# Reading a nanobody interface through its mutations

The target is a bacterial 4'-phosphopantetheinyl transferase domain-containing protein, possibly one domain of it: MEILGVGTDIEIINSFRAKPYDGHKVLYNKIFSKAEISYCLNKNDSYASFAGKFCAKEAVIKAFKHTNLFDIISVEIINNANGEPEAFTNGNKLHCFLSISHTNDQALAFCVAYA

The starting nanobody: QVQLVESGGGLVQAGGSLRLSCAASRSILDLYDMGWYRQAPGKQRELVADINTEGRTYYADSVKGRFTIARDNAKNTAYLQMNSLKPEDTAVYYCNAARPFKPSHSLWGQGTQVTVSS

In silico complex, binder last:
């Protein structure tokens, strides 16, 4: 296994709470897929979930910088049956390890791209 | 990476009009809050107007009713229409793009000079 890149991102969750989906639907749809929005809105803390997926998308873009993957909407973060986040572009699973964590205040994601 | 380029500044007589433009080098402005700031010699940079991603606008009291901010996301450009210009409006005008969820990741242009003669 060869590591091709790493990426991380950290965000303040309150930045998302200050711009809630209701009243900012245009913004959210430019960043998150409909599947990501539906997932996050069904969580007990929707805005921690949004911040987590945002961090994951940014971390993936940073880890895959060598492939010209640069549009945040082009990266989709989908949780598998075990609840683990996986990254996709155009329906194809990206080869990476991805982890998301958050406190009450901040979300963080870490991504390692591999060959 | 992404650059903001202001244009449309210049010399104008009091009571005249100018339209400032701010063009982005990439198709990203629809994710940003756009703003215009100005700085006169010896003064602090001040917010003149901004427009968020939903199209809501804010104006400083000193320009309200005279200036209009707009965005054209299809052209990756934000505009400041400046009418009824006064000598007090003389400053370097800077375009700013602020990421809604990343407040520390602002982009700034190099500035364009606006000079209003009496």
């Amino acid at each position: 296994m060869e590591i091709l890149g790493v990426g991380t991102d950290i965000e303040i969750i309150n930045s998302f709470r200050a711009k809630p989906y209701d009243g900012h639907k245009v913004l959210y749809n430019k960043i998150f897929s409909k599947a990501e929005i539906s997932y996050c809105l069904n969580k007990n803390d929707s805005y921690a979930s949004f911040a987590g997926k945002f961090c994951a998308k940014e971390a993936v873009i940073k880890a895959f910088k060598h492939t010209n993957l640069f549009d945040i909407i082009s990266v989709e973060i989908i949780n598998n049956a075990n609840g683990e986040p996986e990254a996709f572009t155009n329906g194809n699973k990206l080869h990476c390890f991805l982890s998301i964590s958050h406190t009450n205040d901040q979300a963080l994601a870490f991504c390692v791209a591999y060959a | 990476q992404v650059q903001l380029v202001e244009s449309g500044g210049g010399l104008v007589q009091a009571g005249g009009s100018l339209r400032l433009s701010c063009a982005a080098s990439r198709s990203i402005l629809d994710l940003y809050d756009m703003g215009w700031y100005r700085q006169a010699p010896g003064k602090q940079r001040e917010l003149v107007a901004d427009i968020n991603t939903e199209g809501r606008t804010y104006y400083a009291d000193s320009v309200k009713g005279r200036f209009t901010i707009a965005r054209d996301n299809a052209k990756n450009t934000a505009y400041l229409q400046m009418n009824s210009l006064k000598p007090e409006d003389t400053a370097v005008y800077y375009c700013n793009a602020a990421r809604p969820f990343k407040p520390s990741h602002s982009l700034w242009g190099q500035g364009t000079q606006v000079t209003v003669s009496s």

The site combines a largely hydrophobic patch (target F16, L27, Y28, I31 and F54) with basic K19 and K30, acidic D9, E11 and E58, and a stretch around H24 and V26. Structures and outcomes alike are computed, not measured: each effect comes from comparing predicted interfaces. Every candidate is made from, and compared with, the best design so far, called the reference.

## F to Q at position 101, K to R at position 102

Problem: What happens when CDR3 trades a ring for an amide, and one cation for another?

Solution: The candidate ranks far worse. Binder F101 originally nestles into the hydrophobic patch, while K102 forms salt bridges with target D9 and E11. No reliable pose emerges, so lost packing is only a plausible cause.

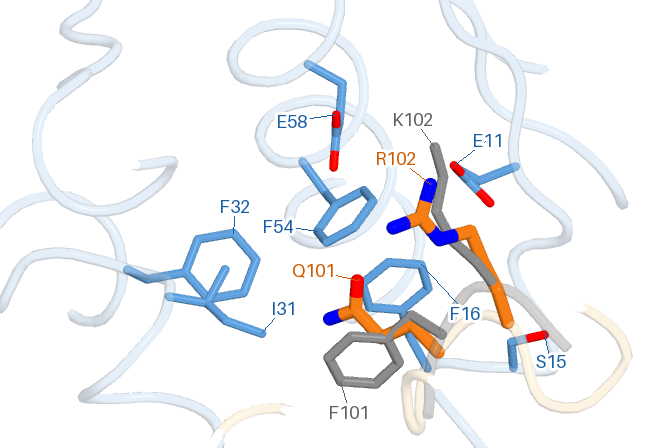
Q101 and R102 overlaid on the reference pose near target E11, F16 and F54, with old side chains gray, new ones orange and target residues blue. In every panel, a dashed line is a polar contact in that particular model; only those that persist from model to model count as bonds in the text.

## P to R at position 100, F to Y at position 101

Problem: How does CDR3 respond to an added charge and hydroxyl?

Solution: The predicted effect is strongly negative. In the reference, P100 rests against target K19 and L27. Arginine might repel that lysine, and the hydroxyl may resist burial, but their placement is uncertain.

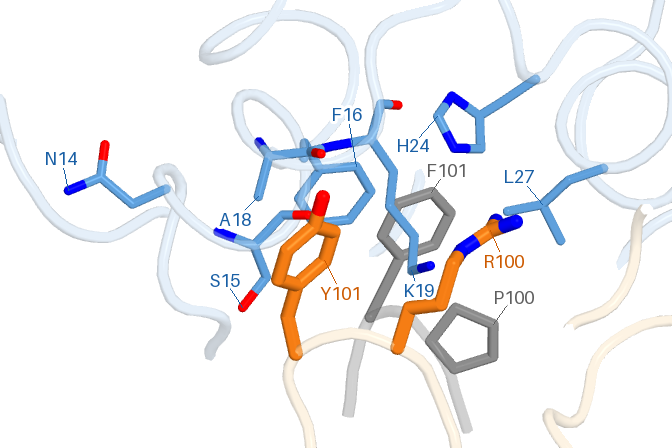
R100 and Y101 overlaid on the reference pose near target F16, K19 and L27.

## E to N at position 54, P to D at position 100

Problem: What if CDR2 loses an acid and CDR3 gains one?

Solution: This ranks worse. Binder E54 ordinarily touches target H24 and V26 and hydrogen-bonds to the L27 backbone. An acid at position 100 could pair with target K19, but no dependable model supports that.

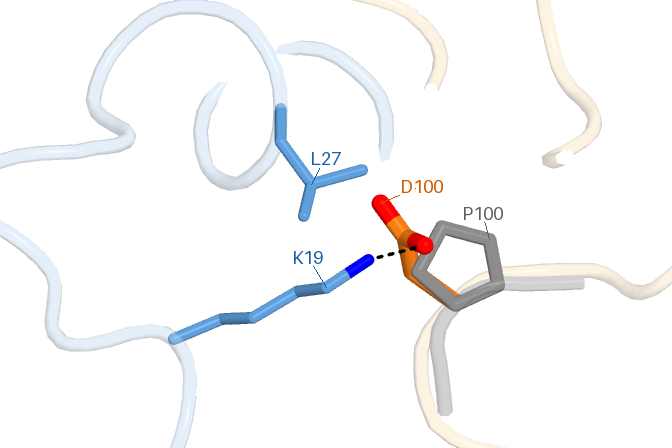
Binder D100 with target K19 and L27.

## F to V at position 101, K to Y at position 102

Problem: Can CDR3 carry its ring one position later?

Solution: The modelled interface deteriorates sharply, leaving the pose unresolved. Valine is probably too small to span the patch, and tyrosine cannot replace the lysine's salt bridges.

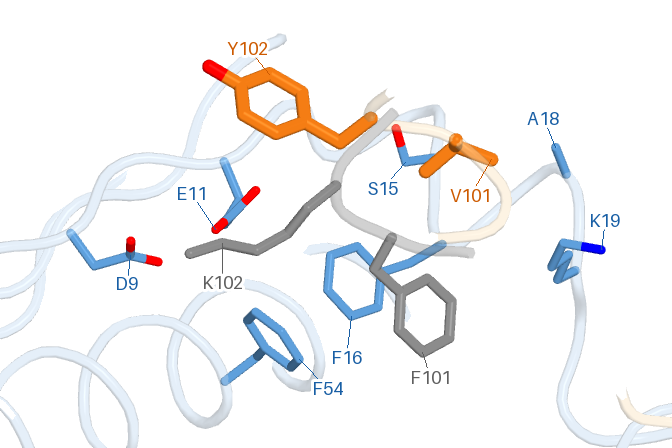
V101 and Y102 overlaid on the reference pose near target D9, E11 and F16.

## D to Y at position 33, F to Y at position 101

Problem: What do tyrosines bring to CDR1 and CDR3?

Solution: They rank far worse, with no trustworthy pose. Binder D33 gives up the charge that pairs with target K19. Both Y101 candidates fare badly, although neither isolates the hydroxyl's effect.

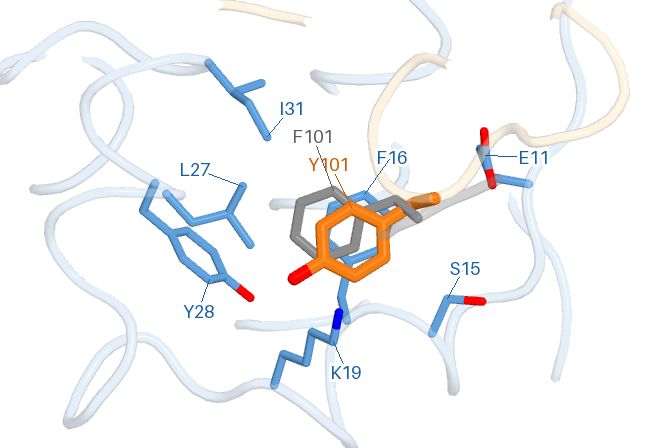
Binder Y101 with target F16, Y28 and I31.

## R to K at position 26, L to Y at position 31

Problem: How does CDR1 take a conservative swap and a larger side chain?

Solution: The predicted effect is negative. Binder R26 has no consistent target contact, whereas L31 lies against target K30 and I31. Tyrosine may crowd that spot, though the new geometry is uncertain.

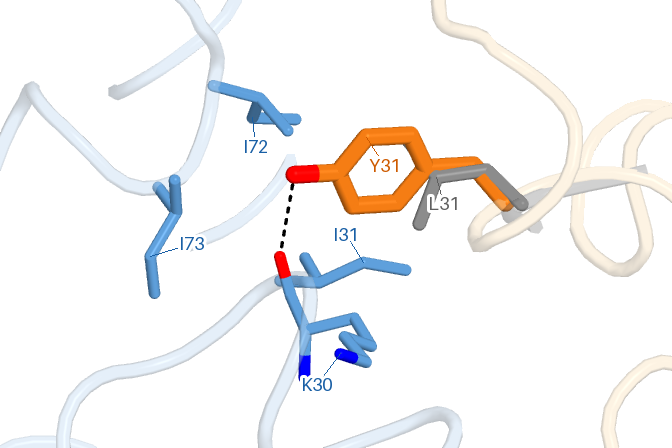
Binder Y31 with target K30, I31 and I72.

## T to Y at position 53, E to W at position 54, P to N at position 100

Problem: What follows from two aromatics in CDR2 and an amide in CDR3?

Solution: The ranking is about level, so the reference stays. Binder Y53 extends its packing from target L27 to H24 and V26, and binder N100 hydrogen-bonds to target K19. However, W54 retains only target V26, and the hydrogen bonds from binder positions 54 and 56 disappear. Gains and losses seem to cancel.

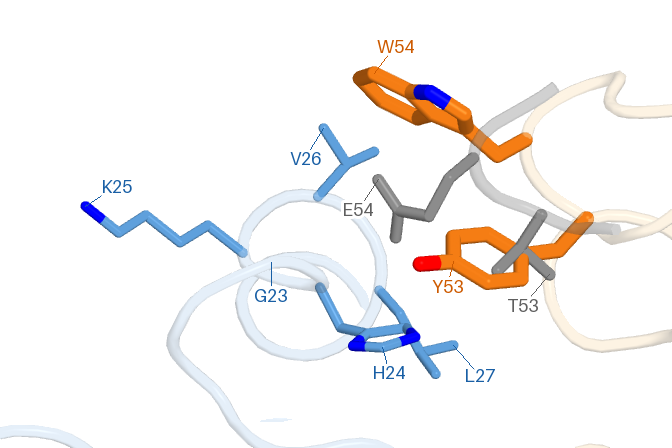
Binder Y53 and W54 with target H24, V26 and L27.

## D to E at position 33, E to I at position 54

Problem: What if a CDR1 acid lengthens while a CDR2 acid turns hydrophobic?

Solution: The candidate ranks worse and cannot be placed confidently. The longer acid may misalign with target K19, or isoleucine may forfeit the hydrogen bond to the target backbone.

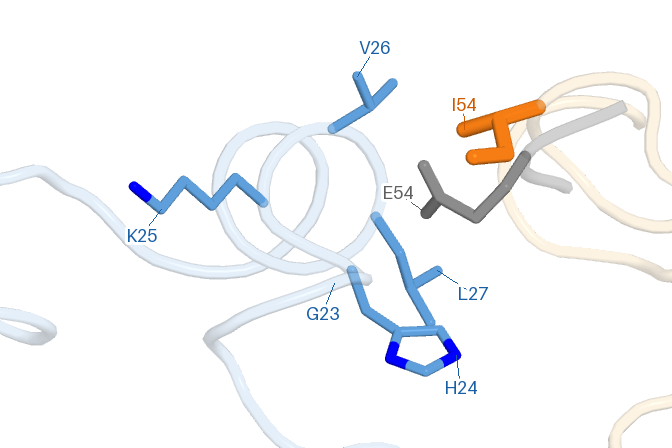
I54 overlaid on the reference pose near target H24, V26 and L27.

## F to S at position 101, K to L at position 102

Problem: Does a small polar residue followed by leucine suit CDR3?

Solution: The modelled interface deteriorates. The new contacts are unclear, but serine offers the patch little surface, and leucine offers the target's acids no charge.

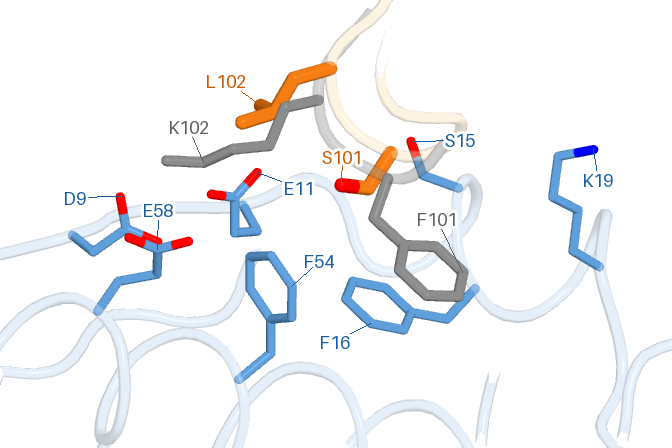
S101 and L102 overlaid on the reference pose near target E11, F16 and F54.

## R to V at position 26, R to T at position 99, P to H at position 100

Problem: What comes of replacing two arginines and a proline?

Solution: The predicted effect is negative, and no pose is convincing. Threonine cannot reproduce binder R99's salt bridge to target E58, and losing proline may loosen CDR3. These possibilities remain unseparated.

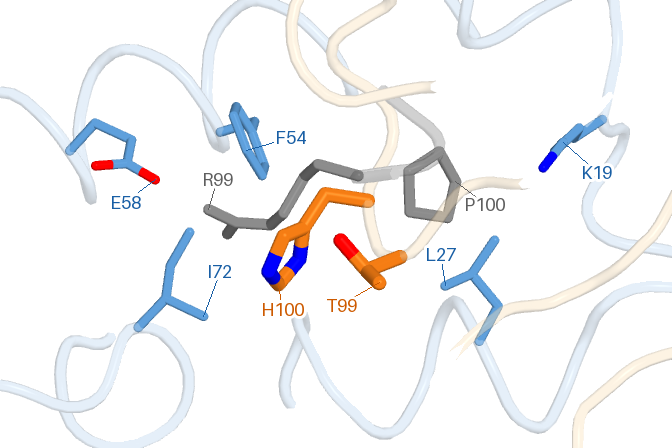
Binder T99 and H100 with target K19, L27 and E58.

## D to I at position 30, H to L at position 105

Problem: How do extra hydrophobic residues in CDR1 and CDR3 fare?

Solution: They rank worse. Binder D30 normally pairs with target K30, while H105 has no regular partner on the target. Without a reliable pose, either mutation could be responsible.

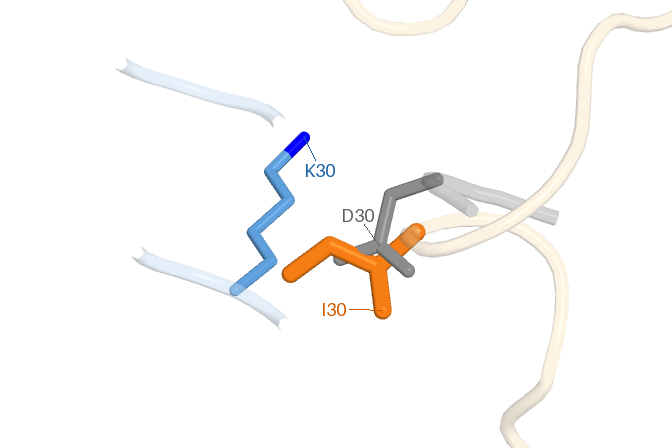
Binder I30 with target K30.

## D to E at position 30, L to D at position 31

Problem: What does a more acidic CDR1 do?

Solution: The modelled interface deteriorates, and its arrangement is uncertain. Extra charge near target K30 may not compensate for losing the leucine that covers target K30 and I31.

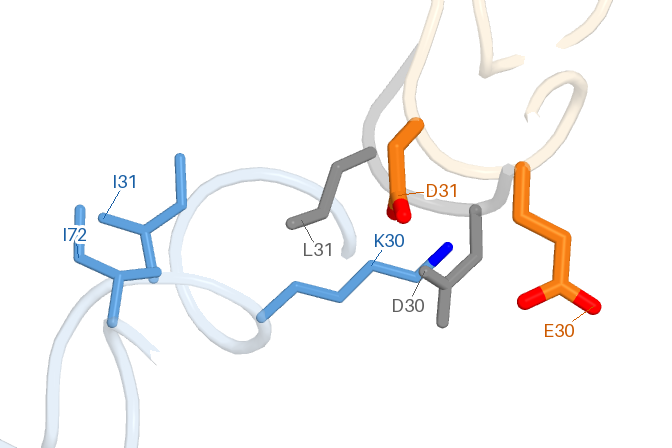
Binder E30 and D31 with target K30 and I31.

## I to E at position 28, E to D at position 54

Problem: What if CDR1 gains an acid while the CDR2 acid shortens?

Solution: The candidate ranks better and becomes the reference. Binder D54 keeps contact with target H24 and V26, while its backbone hydrogen-bond partner shifts from L27 to V26. Binder K102 loses its packing against target E11. The shorter acid may fit more neatly, but E28 could contribute, although position 28 makes no persistent contact before or after.

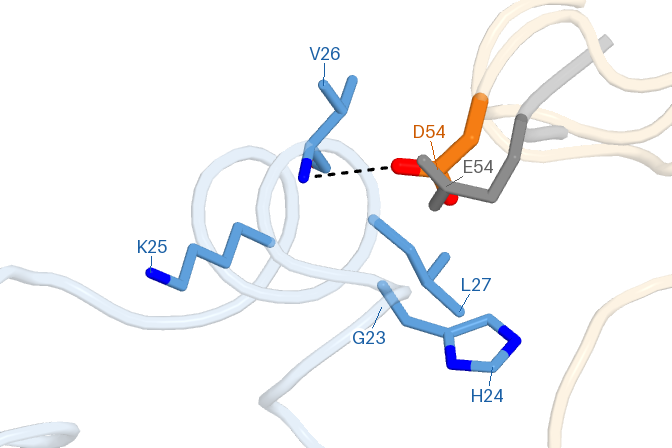
Binder D54 with target H24, V26 and L27.

## T to G at position 53, G to E at position 55

Problem: Can CDR2 relocate its glycine and add a charge?

Solution: The predicted effect is negative, with the pose unsettled. Glycine removes the side chain touching target L27. Binder G55 makes no steady contact, but replacing it might strain the turn.

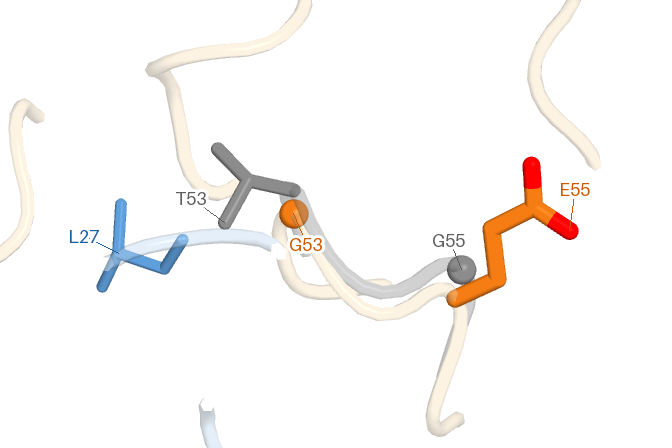
Binder G53 and E55 with target L27.

## D to V at position 30, G to E at position 55, R to H at position 99

Problem: What happens when charges change in all three loops?

Solution: The modelled interface improves, and all three mutations carry forward. Binder V30 keeps packing against target K30 without the salt bridge, while E55 finds no regular partner. Position 99 exchanges its bridge to target E58 for packing against target F54.

Binder K102 switches from target D9 to E58 and regains packing with E11, perhaps compensating for the arginine, while binder F101 loses touch with target S15. No single mutation can take the credit.

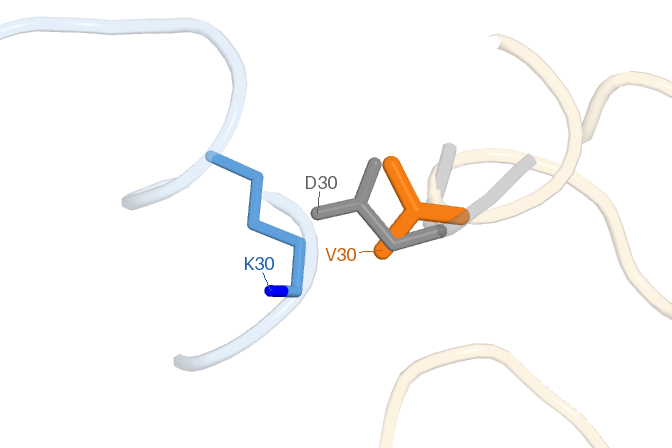
Binder V30 with target K30.

## Y to F at position 32, Y to N at position 58, P to V at position 100

Problem: How does replacing a tyrosine each in CDR1 and CDR2, plus the CDR3 proline, turn out?

Solution: It ranks worse. Binder V100 preserves proline's contacts, and positions 32 and 58 still lack steady ones. Although binder F101 gains contacts, D33 loses its bridge to target K19, D54 its hydrogen bond to target V26, and L31 its packing against target K30. The loops may have shifted.

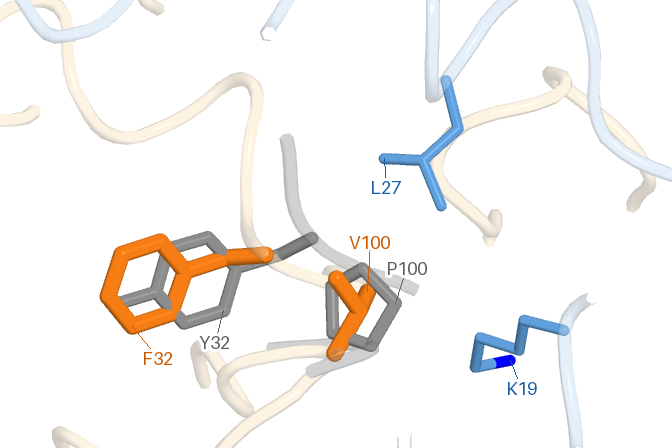
Binder F32 and V100 with target K19 and L27.

## D to Y at position 54, H to N at position 99, P to R at position 100

Problem: What about a ring in CDR2, with an amide and a cation in CDR3?

Solution: The predicted effect is strongly negative, and no credible pose remains. Tyrosine may sacrifice the hydrogen bond to target V26, asparagine may cover target F54 poorly, and arginine again risks repelling target K19.

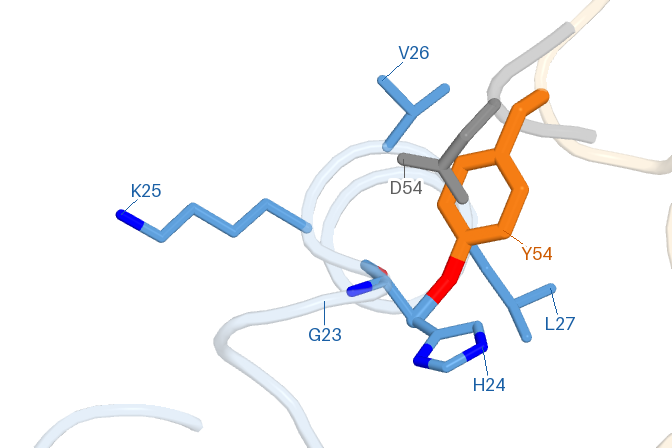
Binder Y54 with target H24, K25 and V26.

## T to V at position 53, R to H at position 56

Problem: What if CDR2 swaps a hydroxyl for a methyl, and arginine for histidine?

Solution: The candidate ranks far better and becomes the reference. Where threonine touches only target L27, valine also reaches V26 and K30. Binder H56 merely grazes target G23, giving up arginine's hydrogen bonds to G23 and H24, while binder D54 gains one to the target K25 backbone. Together, the mutations may seat CDR2 more snugly.

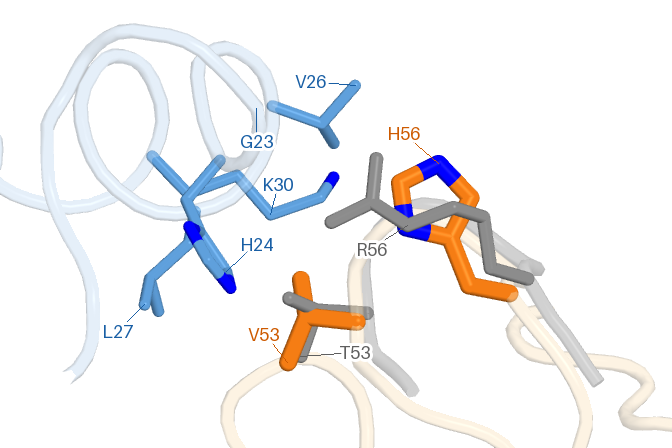
Binder V53 and H56 with target G23, V26, L27 and K30.

## What this target wants

This last candidate is the overall best, ranking far better than the start with a confidently predicted interface. It carries E28, V30, V53, D54, E55, H56 and H99: QVQLVESGGGLVQAGGSLRLSCAASRSELVLYDMGWYRQAPGKQRELVADINVDEHTYYADSVKGRFTIARDNAKNTAYLQMNSLKPEDTAVYYCNAAHPFKPSHSLWGQGTQVTVSS

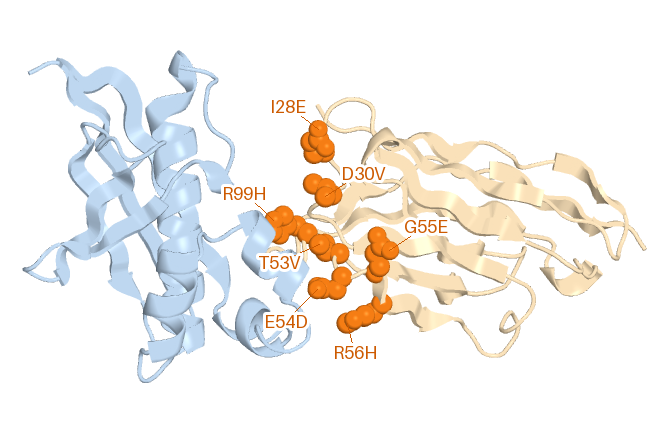
The final complex, with the target pale blue, the binder pale orange and side chains that differ from the start as orange spheres.

In CDR3, the predictions favor phenylalanine at 101 for the hydrophobic patch and lysine at 102 for target E11 and E58, supported by packing from binder H99 and P100. In CDR2, they favor a compact hydrophobic residue at 53 and a short acid at 54 that accepts hydrogen bonds from the target backbone. In CDR1, they favor leucine at 31 against target K30 and I31, and aspartate at 33 opposite target K19. The salt bridges from binder positions 30 and 99 appear dispensable.

The predictions discourage replacing binder F101, even with tyrosine, disturbing L31, D33 or K102, or placing arginine at 100. Because every candidate combines mutations, these single-position preferences remain inferences.